Student: Which surface does this minibinder cover on the bacterial G:T/U mismatch-specific DNA glycosylase?

Target: MKHPFKPFFDKNSKILILGSFPSIKSRELGFYYQNKNNRFWKILEAVYHLKKGELKDIKAQKFFLKEHNIALWDVVQSCEIKNSSDSTIKNPQINDLTLILNQAKIQTIALSGKKAFELFQKSSFYQQYISSSNQGILNYAKEWDIRLLSLPSSSSANAKFKDEDLIKEYKKIKH

Starting binder: MLTEEERMEAEARRLLALARKHGVYGLSEEDKEAVRRFVRRYGKPYGEARPVRILEFIASAIDQ

The predicted pose of the binder on its target:
């Protein structure tokens, strides 16, 4: 199964948030985090001091993302998956992050959920980012001065993170 | 005798190599704790150094 819609970004994007692969509801509606049990948009309302429910529809979500220079994508370009469960992902093909990084000056990449980060580690970007083999650990090239963040999954299935815990963690995407 | 900065650099290099080899979630519990100790010891005095920033990110991922 291929990722059924494009990354959402423009040349002004500064923050890139990556999930693993879209849920069934997100695939049906053609946009990120549309499962009613996903707290992502509710958490961003709180993080950005918006009115409750302001990010309820996709048009409002897109306007908000552009206003705050936030890009959304997923780590997986294609895979075999059953239902919406990240644990069922097989044979993942990893997206080439240079497609965004060459078009926008991303300052922060945030991985939403453990599975997203697990798969992100397979990307050529991450492997190059953490490598010390060329010039030693303190001589990294500065063209990739990008901050990485690991964020807890916003899914309601992530029971160990209450809403206030998610708000605290997701606030880290702001400089 | 190594300076404190040289000790930090050597330990950072070792921990990053382990994380690269095994993946962050494939690290042993001993090595995960070594990452946490590294961040506690060096996070403030060397917080602007790139390897410290990377190990802070890894430590954050371990705790989720």

Tutor: It covers a helical stretch including the target's F117, Y129 and I130, and the neighboring strand around S150, mainly using its own third helix. All structures and effects on binding here come from computation, not experiment.

Student: What does R50->E do in that helix?

Tutor: Predicted binding is reduced. R50 lies against the target's Y129 and hydrogen-bonds to its W144 backbone, whereas the mutant cannot be placed reliably. Glutamate cannot donate that bond and may be repelled by the target's D145.

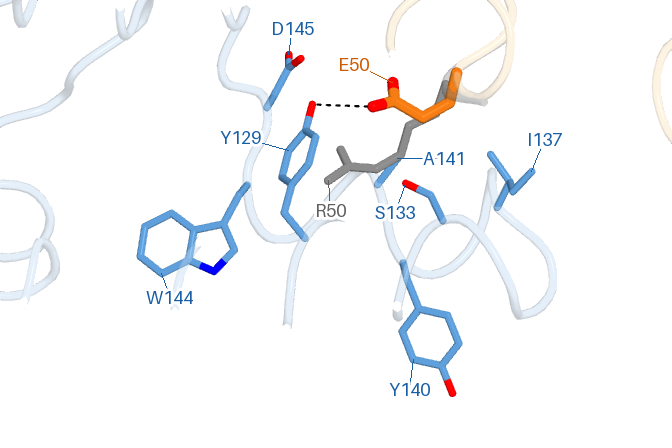
R50->E near the target's Y129, W144 and D145, with the old side chain gray, the new one orange and target residues blue. Throughout, dashed lines are the polar contacts of just the one model drawn; a bond that most other predictions lack is treated as absent in the text.

Student: What about E48->R with A61->F?

Tutor: Predicted binding is improved, making this the template, the design we build on. Loop residue 48, previously without a lasting contact, reaches the target's Y140. In the third helix, A61 touches only the target's F117, while phenylalanine adds L111, K114 and S150, apparently filling a hollow. This mutant alone cannot divide the credit.

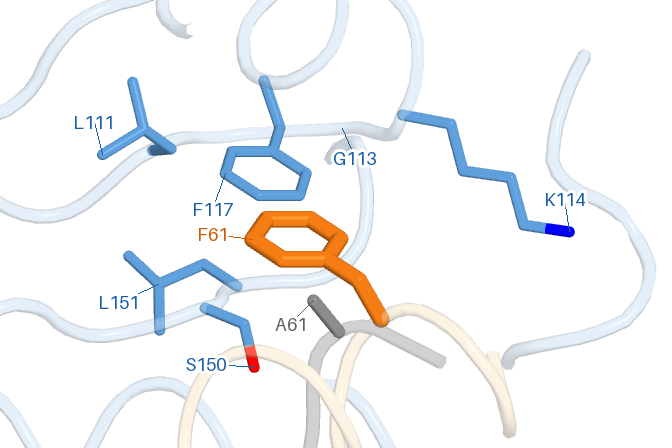
A61->F beside the target's L111, K114, F117 and S150.

Student: And F61->Y?

Tutor: Predicted binding is greatly reduced. Tyrosine keeps the target's F117 and S150 but loses L111 and K114. Its hydroxyl probably fits poorly in this largely nonpolar space.

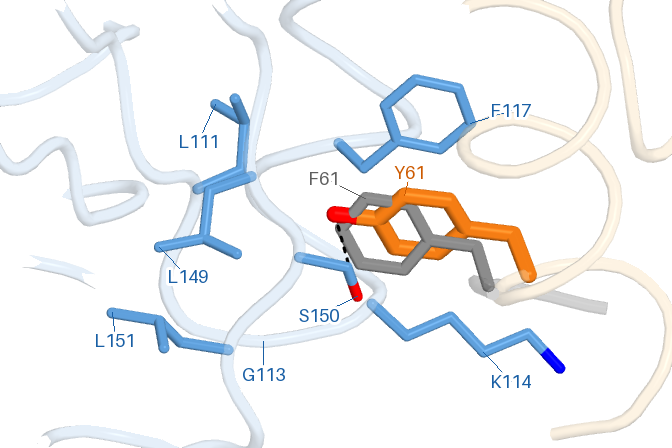
F61->Y among the target's L111, K114, F117 and S150.

Student: How does Y25->F fare, in the loop after the first helix?

Tutor: It becomes the template, as predicted binding is improved. Either ring rests against the target's K114, F117 and E118, and the binder's F61 now also touches G113. The hydroxyl has no evident partner, so removing it may make burial easier.

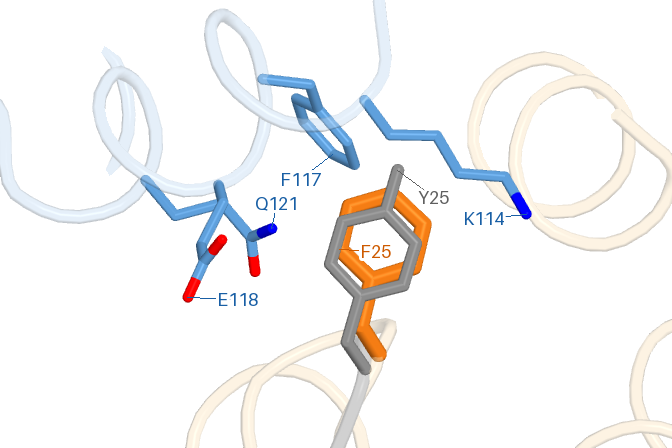
Y25->F against the target's K114, F117 and E118.

Student: Suppose we combine M8->I, E9->R, F57->M and Q64->I.

Tutor: Predicted binding is sharply reduced, and the binder shifts. Neither I8 nor R9, in the first helix, holds the target. F57 spans the target's F117 and L148 to S150, while methionine meets only Y129 and L148. At the binder's tip, isoleucine touches the target's K114 but loses backbone bonds to it and K160. Losing the ring may matter, but no substitution is isolated.

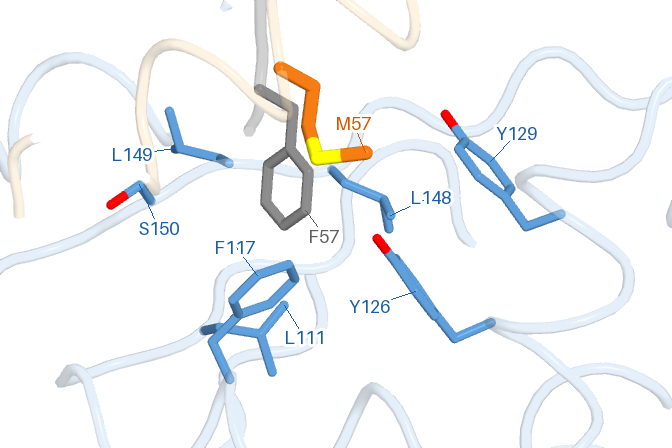
F57->M near the target's F117, Y129, L148 and S150.

Student: What happens with E9->Y and F61->A?

Tutor: Predicted binding is reduced, again with a shifted binder. Position 9 goes from grazing the target's I137 to grazing G136 and Y140, while A61 retains only F117. The emptied hollow is a plausible cause, though both substitutions could contribute.

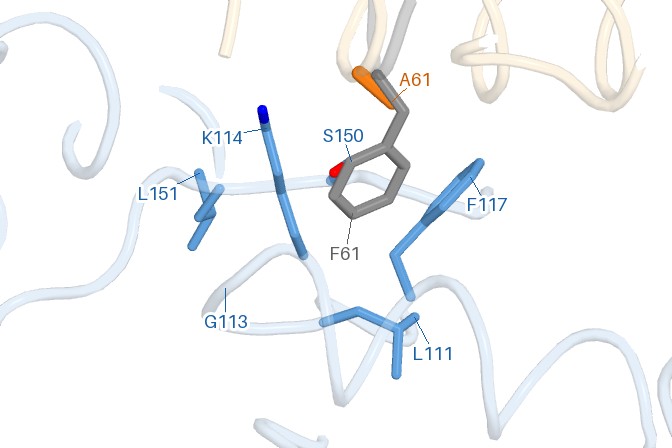
F61->A beside the target's L111, K114 and F117.

Student: And L16->T, in the first helix?

Tutor: Predicted binding is much reduced. Both residues touch the target's I130, but the binder moves and its R50 loses bonds to S132 and D145. Shorter, more polar and less suited to helices, threonine may support this arrangement poorly.

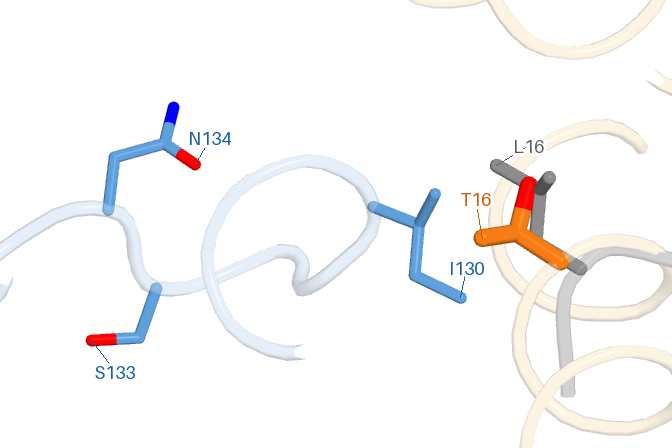
L16->T near the target's I130, S133 and N134.

Student: What of R20->L, a turn further along?

Tutor: Predicted binding is improved, and the template takes L20. Arginine hydrogen-bonds to the target's Q127 and S131 and touches I130; leucine simply leans on Q127, while the binder's R13 gains N134. Those exposed hydrogen bonds may be worth less than a compact nonpolar contact.

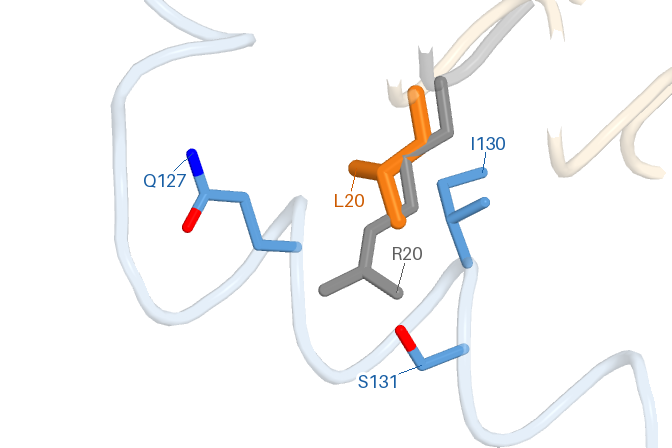
R20->L beside the target's Q127, I130 and S131.

Student: What does F61->A do by itself?

Tutor: Predicted binding is greatly reduced. Alanine keeps the target's F117 but gives up L111, G113, K114 and S150. This isolates position 61 and supports the idea that its ring fills a hollow.

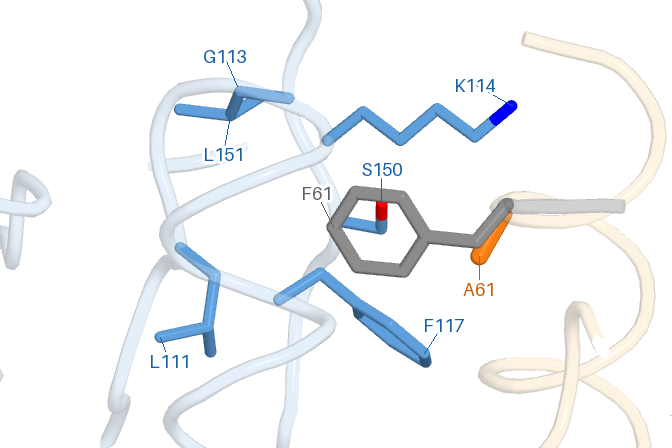
F61->A among the target's L111, G113, K114, F117 and S150.

Student: Consider L16->K, V24->L, R50->Q and F61->M together.

Tutor: Predicted binding is severely reduced, with no dependable placement. In the template, L16 meets the target's I130, V24 meets F117 and Q121, R50 meets Y129 and W144, and F61 occupies the hollow. With all these disturbed, blame cannot be assigned.

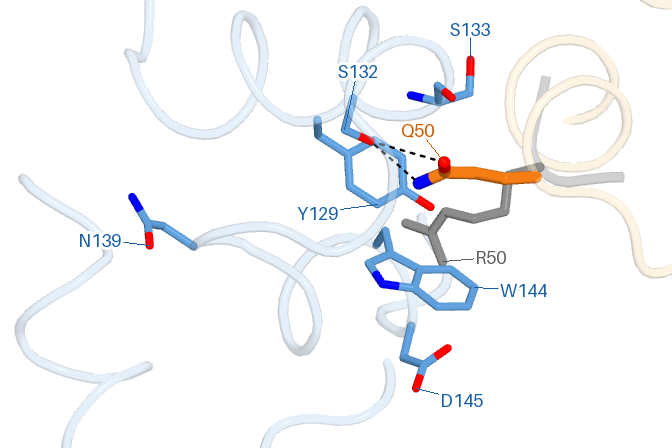
R50->Q near the target's Y129, W144 and D145.

Student: How about I54->T, in the third helix?

Tutor: Predicted binding is essentially unchanged, so the template stays. Isoleucine rests on the target's Y129 and I130, while threonine hydrogen-bonds to S133. The polar gain may offset the nonpolar loss.

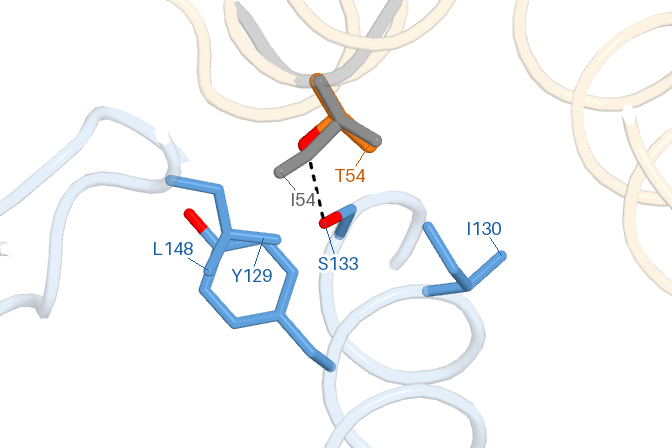
I54->T near the target's Y129, I130 and S133.

Student: And E9->L, S60->L, F61->P and D63->E?

Tutor: Predicted binding is greatly reduced, and no trustworthy pose emerges. The template's E9 bonds to the target's I137 backbone, S60 to S150, and the D63 backbone to K160. Leucine side chains cannot hydrogen-bond, and proline removes the F61 ring and may distort the helix, but these effects are inseparable here.

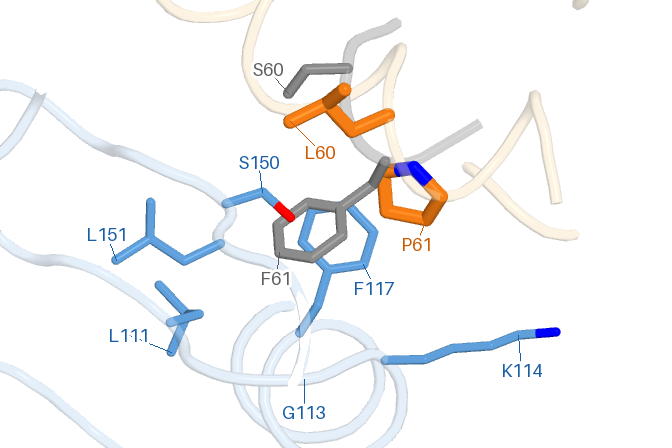
F61->P and S60->L near the target's K114, F117 and S150.

Student: What follows from A19->L, in the first helix?

Tutor: Predicted binding is strongly reduced. Alanine just brushes the target's Q121, and leucine finds no lasting partner. The binder's F25 loses F117 and its F61 loses L111, so the extra bulk may disturb how the helices sit together.

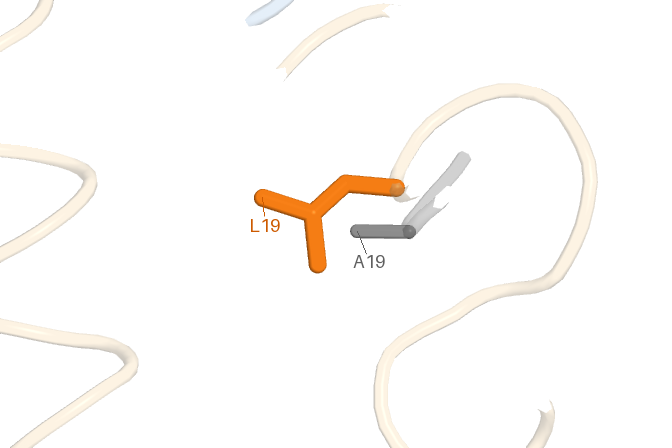
A19->L, with no target residue close enough to be drawn.

Student: And M8->Y, earlier in that helix?

Tutor: Predicted binding is much reduced. Methionine touches the target's I137; tyrosine keeps that, bonds to its backbone and reaches L138. The binder's Q64 loses a bond to the L151 backbone, but the contacts hardly explain so large a drop.

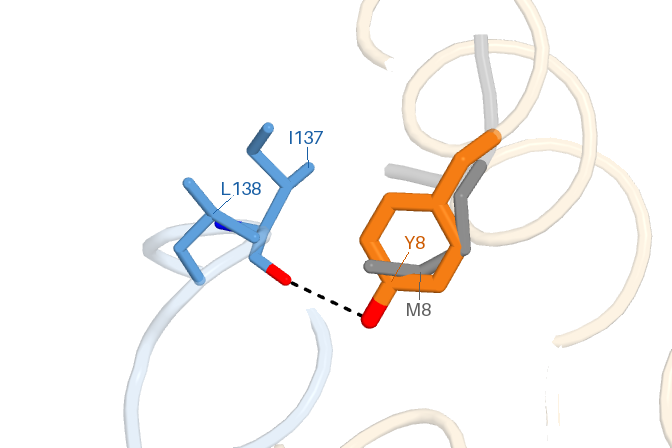
M8->Y beside the target's I137 and L138.

Student: What does Q64->A do at the tip?

Tutor: Predicted binding is reduced. The backbone bond to the target's K114 survives, but bonds to K160 and L151 disappear. Alanine is probably too small to hold this end in place.

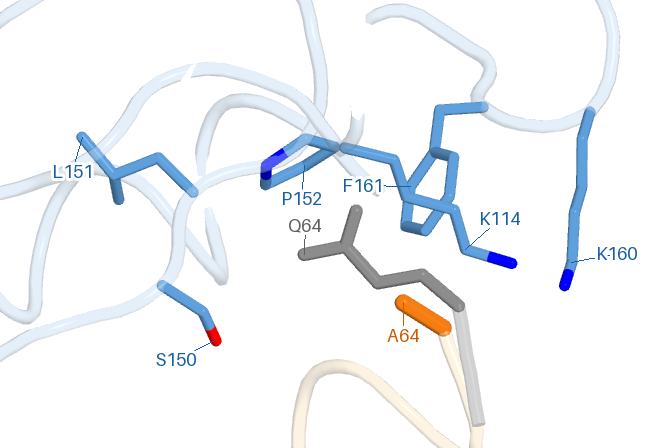
Q64->A near the target's K114, L151 and K160.

Student: What about E9->Q, R37->E, I54->T and Q64->L?

Tutor: Predicted binding is improved, and all four enter the template. Q9 keeps the contacts with the target's I137, while position 37, in the second helix, stays off the interface. T54 again trades the target's Y129 and I130 for S133. L64 loses the L151 hydrogen bond but keeps backbone bonds to K114 and K160 and nestles against K114, L151, P152 and F161. That nonpolar fit may help, though it is not isolated.

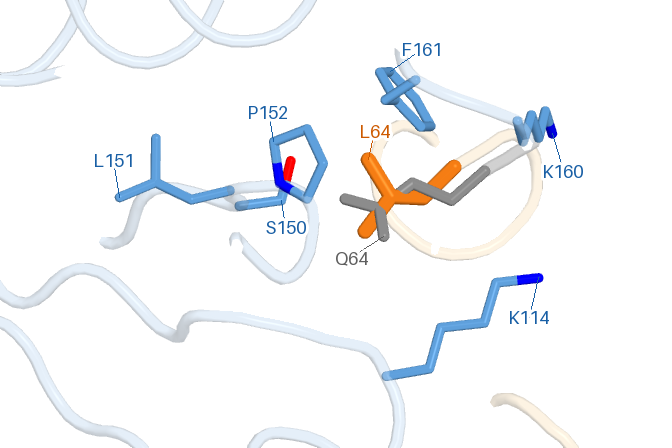
Q64->L among the target's K114, L151, P152 and F161.

Student: And R53->P?

Tutor: Predicted binding is reduced. Arginine touches the target's A141, whereas proline holds nothing and, lacking a backbone NH, probably strains the third helix.

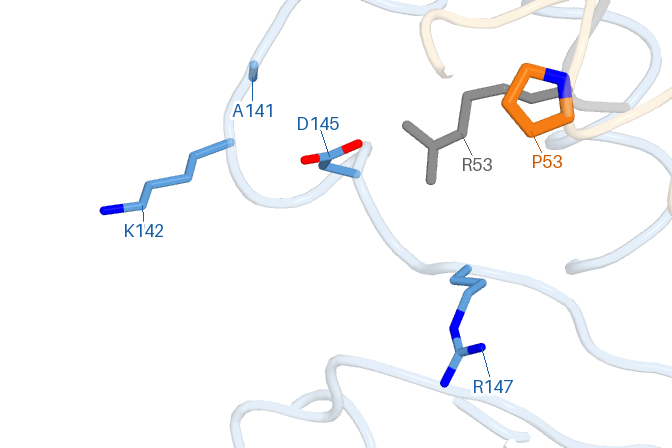
R53->P near the target's A141 and D145.

Student: Which design comes out best?

Tutor: The one carrying E9->Q, R20->L, Y25->F, R37->E, E48->R, I54->T, A61->F and Q64->L. Its modelled interface is confident, and predicted binding is greatly improved over the start.

Final binder: MLTEEERMQAEARRLLALALKHGVFGLSEEDKEAVREFVRRYGKPYGRARPVRTLEFIASFIDL

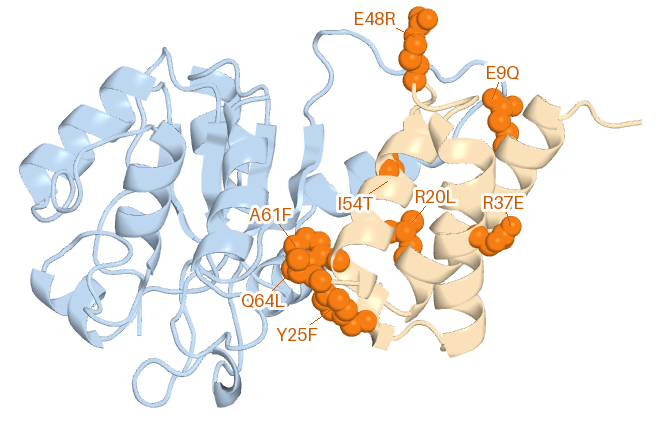
The final complex, with the target pale blue, the binder pale orange and side chains that differ from the start as orange spheres.

Student: So what does this target want from a binder?

Tutor: The predictions favor nonpolar rings around the target's F117, most clearly phenylalanine at binder position 61 and also at 25. F57 and V24 share that patch, though neither is changed alone. They favor leucine at 16 and 20 near the target's I130, arginine at 50 near its D145, and a small residue at 19. Position 54 accepts isoleucine or threonine, and 64 seems to need some size, with leucine fitting beside the target's P152 and F161.

They disfavor tyrosine or alanine at binder position 61, threonine at 16, glutamate at 50, proline at 53, and more bulk at 8 or 19, even where that bulk adds contacts.